# Edits to a minibinder against a Gemmatimonas carboxypeptidase regulatory-like domain protein

An arginine stands out at the binding site, on a target strand that also carries a cysteine and a valine. The target is a carboxypeptidase regulatory-like domain-containing protein from Gemmatimonas, possibly just one domain of it, and the binder is a 68-residue minibinder. Nothing here is measured: all structures and effects on binding are model predictions.

Target sequence: MKAAAGLALLMGGCDMANCVAMPCPLPIAVEGVVTNAAGGPLPGLFVDVVAPFTTRVSCDATTGRCVVPGNAGNYTLRFGATGYQTVERSVSVARVRATTDCGCDAATTQQVSLTLVPL

Starting binder sequence: VKLEINIYKNQYGTVLELREDGVAVFYAFNYKGTWLVIYPDENGKWSVVMVSKEEAIKMLKEYIKERQ

Computed backbone of the complex, before any changes:
Amino acid sequence: MKAAAGLALLMGGCDMANCVAMPCPLPIAVEGVVTNAAGGPLPGLFVDVVAPFTTRVSCDATTGRCVVPGNAGNYTLRFGATGYQTVERSVSVARVRATTDCGCDAATTQQVSLTLVPL
Amino acid sequence: VKLEINIYKNQYGTVLELREDGVAVFYAFNYKGTWLVIYPDENGKWSVVMVSKEEAIKMLKEYIKERQ
Repeated sequence: MKAAAGLALLMGGCDMANCVAMPCPLPIAVEGVVTNAAGGPLPGLFVDVVAPFTTRVSCDATTGRCVVPGNAGNYTLRFGATGYQTVERSVSVARVRATTDCGCDAATTQQVSLTLVPL
Repeated sequence: VKLEINIYKNQYGTVLELREDGVAVFYAFNYKGTWLVIYPDENGKWSVVMVSKEEAIKMLKEYIKERQ
């Protein structure tokens, strides 16, 4: 099973593995609202994280809401939908360090709002 | 294969975690009224989907069933 290694990379919230009692939830790195030019839904809306890791997020096509979990870092995101041009954005997500040894690091969630243009 | 379900709360709400042999392999948690499910796809790559709570629980049950 290779799933464990990839998910562990996404779950880096506990600082020194000495946090015995509390699993750390993955922070939210980016929150986006992505619509067509009329403010309406986009079929098959997704965002691909290209950096700092590789994953695809299937967004809520009805609301245009995309939520990208991840640790702080420098993100390269590609937004797309069926029949629309792909848009790439670079986003810097700052870390909020835990103030205790067993606290969980957080991320300063970045907000992204954009519209996609038909192919 | 040893499957353990952990249920706990974070600042957003309830987190459902599945561990396989001590390592987390599936997450489902609420973020601002939408549930995020993080799981490996058929190729072993991580995917994130935004679903209802009911669908997240269904996905967890189906994932467990496929592995035992």

Each trial edits the best design so far, called the parent, and is compared with it. Edited positions always belong to the binder.

## The binder's strands and their target contacts

Trial 1 models Met50Ala, on strand 5, and it appears to impair binding. In the parent, the methionine lies against target Cys59, Arg65, Cys66 and Val67, whereas the variant has no reliable predicted placement. Alanine is probably too short to cover this largely nonpolar patch, and Met50 stays.

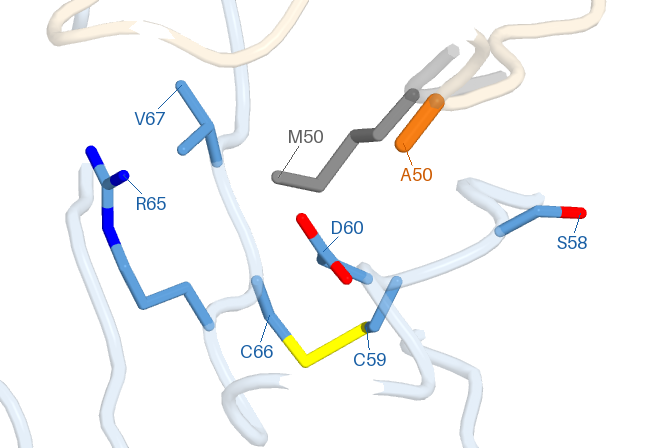
Met50Ala near target Cys59, Arg65, Cys66 and Val67, with the old side chain in gray, the new one in orange and target residues in blue. Dashes in these pictures mark polar contacts in a single prediction; the text counts only contacts that most of the models share.

In trial 2, with Ala24Pro on strand 3, predicted binding stays put. The alanine grazes target Ala4 and Leu7, and the proline grazes only Ala4. The position seems peripheral, and the edit is not kept.

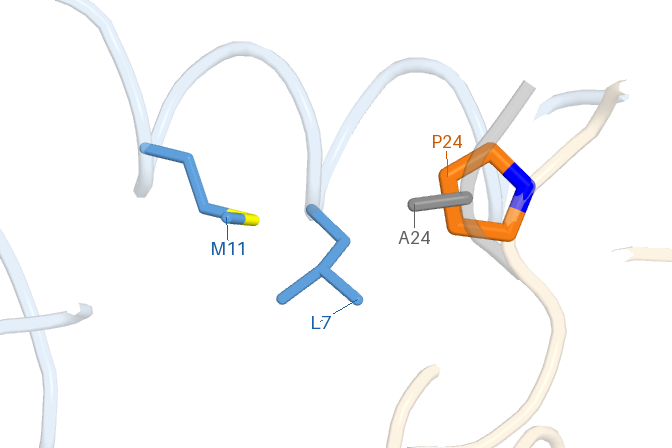
Ala24Pro with target Leu7 and Met11.

Modeling Glu20Gln, on strand 2, suggests unchanged binding in trial 3. Neither side chain holds a lasting contact with the target, which may be why removing the charge matters little. Elsewhere, binder Tyr12 gains a hydrogen bond to the backbone of target Ile28, and binder Tyr8 leaves target Pro23. The parent is retained.

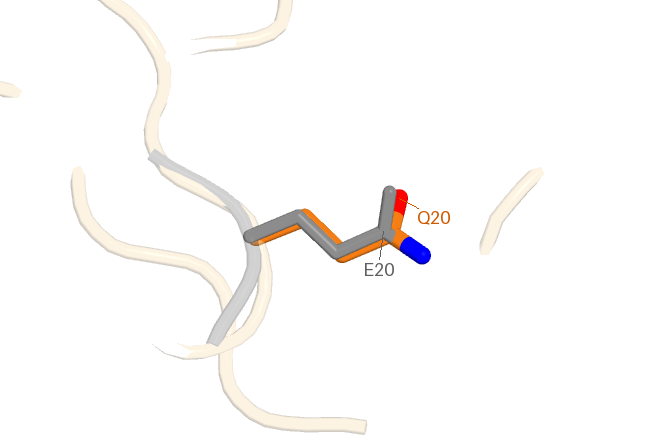
Glu20Gln, with the old binder laid onto the new pose and no target residue close enough to draw.

In trial 4, the strand 5 variant Trp46Tyr is predicted to perform on par with the parent. The tryptophan rests on target Ala3, Ala4 and Leu7, hydrogen-bonds to the Ala3 backbone and makes a backbone hydrogen bond with target Thr55. Tyrosine keeps only the Thr55 bond, so the contacts of the large indole ring appear dispensable. The edit is not adopted.

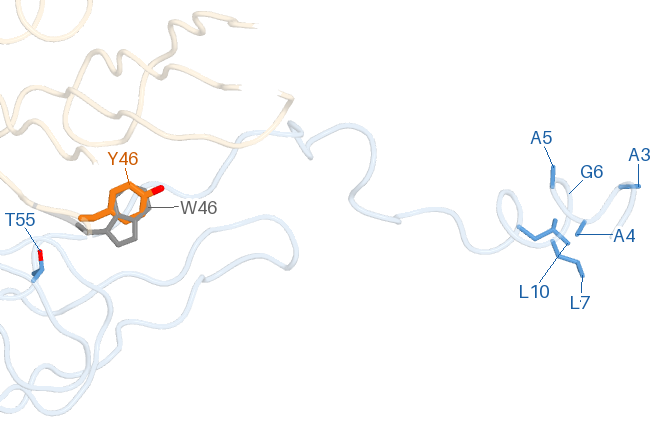
Trp46Tyr with target Ala3, Ala4, Leu7 and Thr55.

The Glu20Lys variant of trial 5 is expected to bind about as well as the parent. Lysine also finds no steady partner. Binder Tyr12 again bonds to the target Ile28 backbone, while binder Trp46 loses target Ala3 and Ala4. With negative, neutral and positive side chains all comparable, charge here seems unimportant, and Glu20 remains.

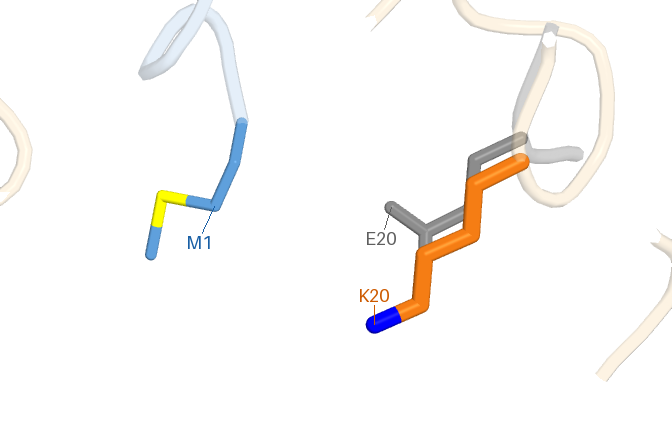
Glu20Lys with target Met1.

## Around target Val67 and Pro25

Trial 6 models Tyr31Ser, on strand 3, and it appears to weaken binding. The binder's tyrosine packs against target Ile28, Glu31 and Val67, hydrogen-bonds to that glutamate and makes a backbone hydrogen bond with target Arg65. With serine, the model cannot place the binder confidently. Serine has a hydroxyl but presumably lacks the ring's reach and nonpolar surface, and it is rejected.

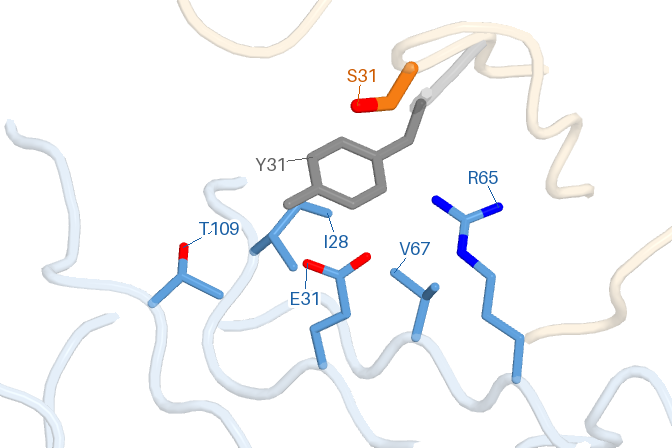
Tyr31Ser laid onto the parent's pose, with target Ile28, Glu31, Arg65 and Val67.

In trial 7, with Leu36Asn on strand 4, predicted binding goes down. Leucine sits on target Val67 and Pro69, and the variant yields no dependable complex. An amide is probably costly to bury against side chains that offer it no hydrogen bond. The parent stands.

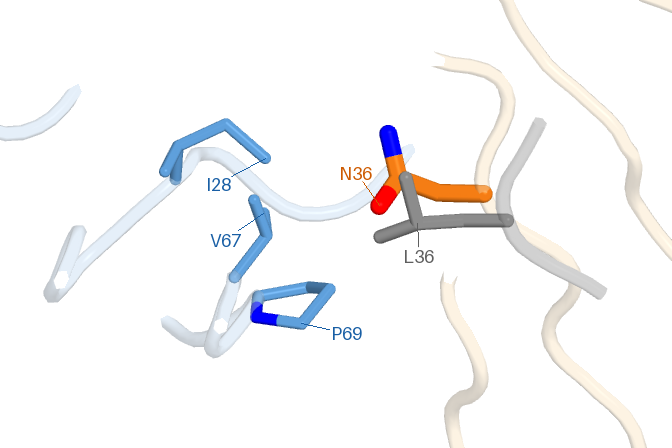
Leu36Asn with target Ile28, Val67 and Pro69.

Modeling Asn10Ala, on strand 1, suggests better binding in trial 8. Both residues contact target Pro25, but a methyl group may suit the proline ring better than an amide does. Binder Tyr12 now packs against target Leu26 and hydrogen-bonds to its backbone, and binder Met50 reaches target Asp60. Binder Tyr27 loses target Leu7, Leu36 loses target Pro69, and Trp46 loses its bond to target Ala3. This variant becomes the parent.

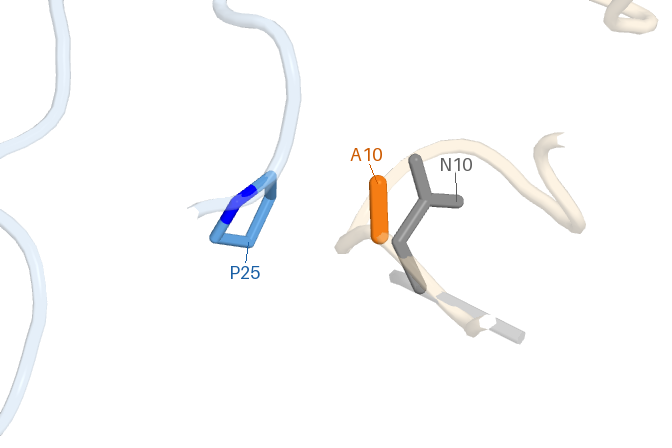
Asn10Ala with target Pro25.

In trial 9, the loop variant Lys32Asn is predicted to match the parent. The lysine's salt bridge to target Glu31 disappears, and asparagine forms no stable contact in its place. Binder Tyr8 and Ile38 pick up target Leu26, while binder Val49 leaves target Ser58. The salt bridge either contributes little or is offset by these shifts. Lys32 stays.

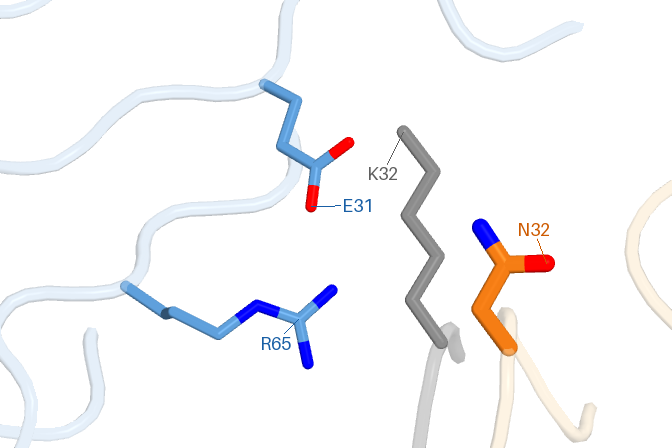
Lys32Asn with target Glu31 and Arg65.

## The strand pairing and its surroundings

The Val48Ser variant of trial 10 is expected to bind far worse. Val48, on strand 5, pairs backbone to backbone with target Arg56 and Ser58, and its side chain meets target Val57 and Pro69. The variant has no trustworthy pose. Serine could make the same backbone bonds, so the likely causes are lost nonpolar packing and a weaker preference for strand conformation. The edit is discarded.

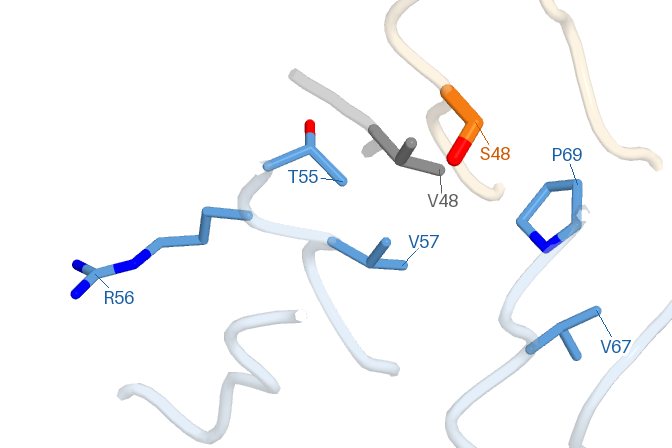
Val48Ser with target Arg56, Val57 and Pro69.

Trial 11 models Ile38Tyr, on strand 4, and it appears to impair binding severely. Isoleucine rests on target Pro69, while the tyrosine variant cannot be placed with confidence. The larger, rigid ring may not fit this space. Ile38 is retained.

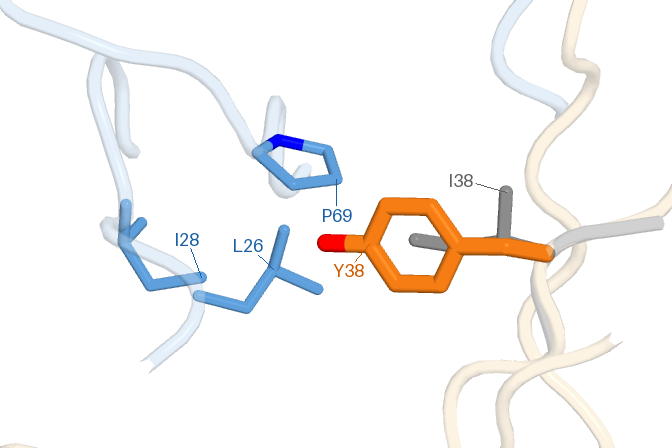
Ile38Tyr laid onto the parent's pose, with target Leu26, Ile28 and Pro69.

In trial 12, with Tyr31Glu, predicted binding falls sharply. No reliable complex forms to replace the tyrosine's contacts with target Ile28, Glu31, Arg65 and Val67. Like serine, glutamate lacks the ring, and it would also bring a negative charge near the target's own Glu31, which may add to the penalty. The tyrosine stays.

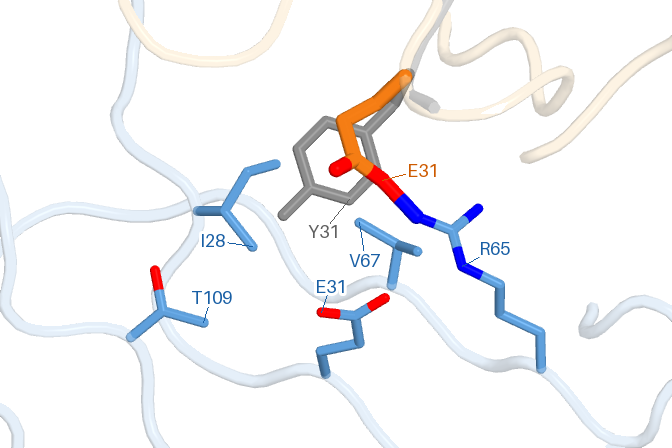
Binder Tyr31Glu with target Ile28, Glu31, Arg65 and Val67.

Modeling Ala10Gly suggests poorer binding in trial 13. Glycine only brushes target Pro25, and the binder shifts. Binder Tyr12 and Phe29 lose target Leu26, Tyr12 instead engages target Pro27 and the Ile28 backbone, and binder Leu36 regains target Pro69. Alanine outperforms both asparagine and glycine, possibly because it covers the proline without adding polarity or backbone flexibility, and it is kept.

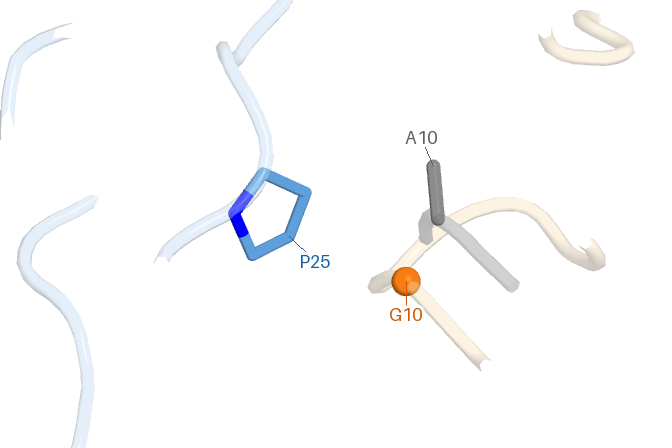
Ala10Gly with target Pro25.

In trial 14, the strand 5 variant Ser47Arg is predicted to outperform the parent. Serine makes only glancing contact with target Thr55 and Arg56, and arginine adds an equally light touch on target Ser58. These contacts do not explain the gain. The variant is the new parent.

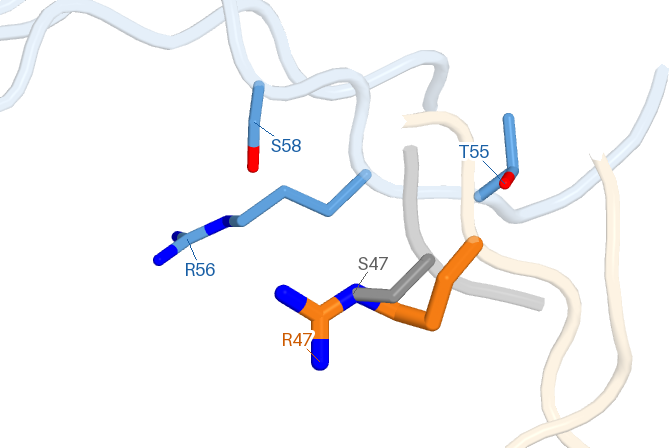
Ser47Arg with target Thr55, Arg56 and Ser58.

The Val49Ile variant of trial 15 is expected to bind about as well as the parent. Either residue at this strand 5 position lies against target Ser58, so the extra carbon seems to add little. Binder Ile38 gains target Leu26, and binder Ala10 loses target Pro25. The edit is not carried forward.

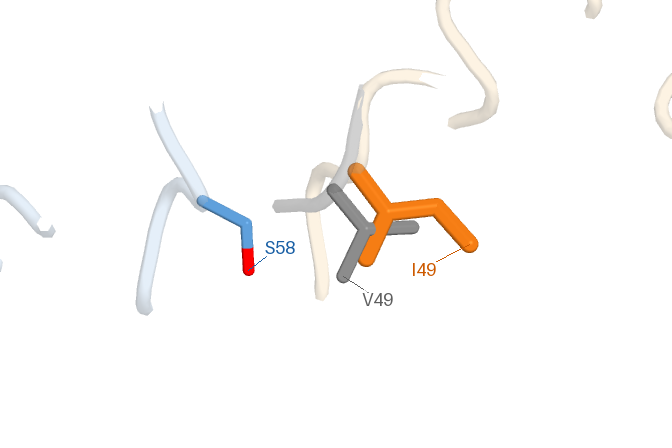
Val49Ile with target Ser58.

Trial 16 models Leu36Val, and it appears to enhance binding greatly. Valine keeps the leucine's contact with target Val67. Binder Met50 gains a backbone-to-backbone hydrogen bond with target Ser58, and binder Trp46 packs against target Leu7. Binder Tyr8, Ala10 and Met50 lose their packing with target Pro23, Pro25 and Arg65, respectively. Valine is nonpolar, unlike the asparagine tried earlier, and its compact, strand-favoring shape may let the paired strands sit closer. This design becomes the parent.

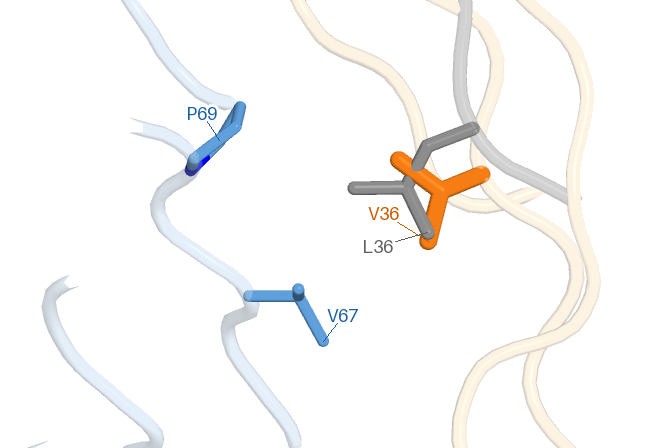
Leu36Val with target Val67 and Pro69.

## The edges of the interface

In trial 17, with Tyr8Gln, Thr34Ile, Ile38Val and Trp46Ser together, predicted binding goes up. On strand 1, Gln8 keeps the tyrosine's packing against target Pro25 but not its hydrogen bond to the target Leu26 backbone. On strand 4, Ile34 trades the threonine's hydrogen bond with target Arg65 for packing against target Asp60 and Arg65. Val38 only skims target Leu7, Leu10, Leu26 and Pro69, whereas isoleucine packs against the last two.

Ser46 gives up the tryptophan's contacts with target Ala3 and Gly6, retains target Leu7 and the backbone bond with target Thr55, and adds another hydrogen bond to that threonine. Its small hydroxyl plausibly suits this polar neighbor, but the gain cannot be assigned to any single edit. All four are carried forward.

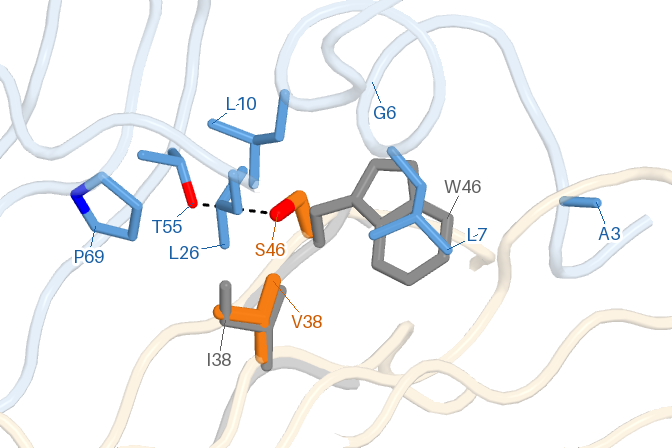
Trp46Ser and Ile38Val with target Leu7, Leu10, Leu26, Thr55 and Pro69.

Modeling Lys9Tyr, on strand 1, suggests unchanged binding in trial 18. Both residues make only marginal contact with target Pro25, so the ring apparently finds no useful surface. Lys9 stays.

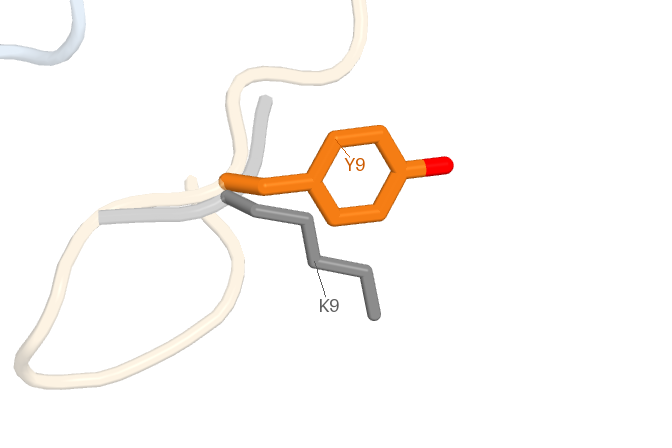
Lys9Tyr, with no target residue close enough to draw.

In trial 19, the strand 2 variant Arg19His is predicted to perform on par with the parent. Arginine grazes target Pro23, and histidine has no persistent contact. So faint an interaction probably costs little to lose, and the parent is retained.

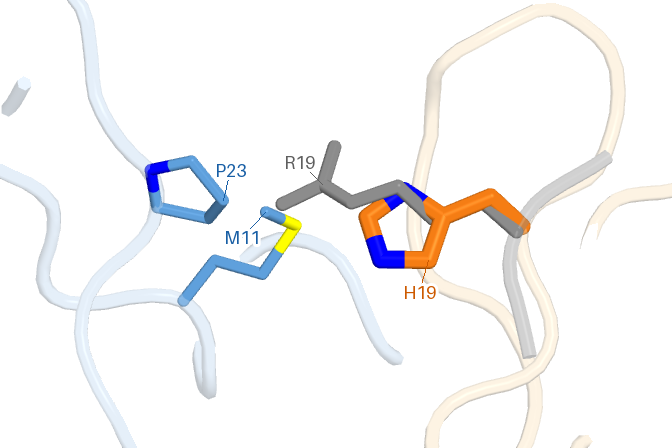
Arg19His with target Met11 and Pro23.

## The resulting interface

The best design is that of trial 17, which differs from the start by Tyr8Gln, Asn10Ala, Thr34Ile, Leu36Val, Ile38Val, Trp46Ser and Ser47Arg. It is predicted to bind far better than the starting design, and its interface is modeled with confidence.

Final binder sequence: VKLEINIQKAQYGTVLELREDGVAVFYAFNYKGIWVVVYPDENGKSRVVMVSKEEAIKMLKEYIKERQ

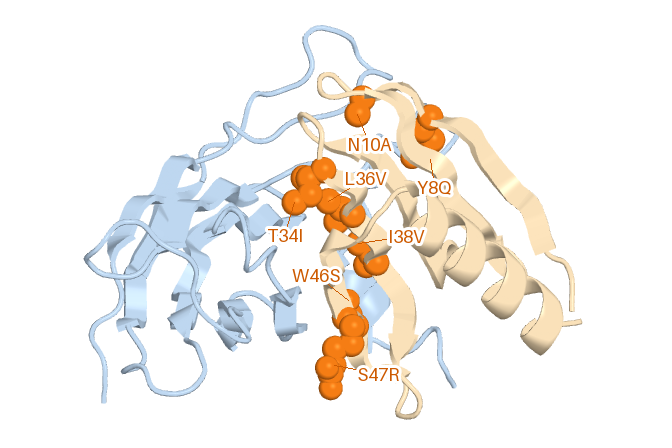
The whole final complex, with the target in pale blue, the binder in pale orange and side chains that differ from the start as orange spheres.

The predictions favor a binder whose strand 5 pairs with the target backbone at Arg56 and Ser58, supported by nonpolar side chains. Binder Val48 covers target Val57 and Pro69, and the long Met50 spans target Cys59, Asp60, Cys66 and Val67. Target Val67 also meets binder position 36, where compact valine does best, and binder Tyr31, whose ring lies against target Ile28 and whose hydroxyl can bond to target Glu31.

At target Pro25, the predictions favor alanine at binder position 10, with binder Tyr12 and Phe29 covering target Leu26 and Ile28. Arginine is preferred to serine at binder position 47, for unclear reasons, while Gln8, Ile34, Val38 and Ser46 are supported only as a set. Binder positions 9, 19, 20, 24, 32 and 49 tolerate the replacements tried.

The predictions argue against polar side chains at binder positions 36 and 48, serine or glutamate in place of Tyr31, alanine in place of Met50, a bulky ring at position 38 and glycine at position 10.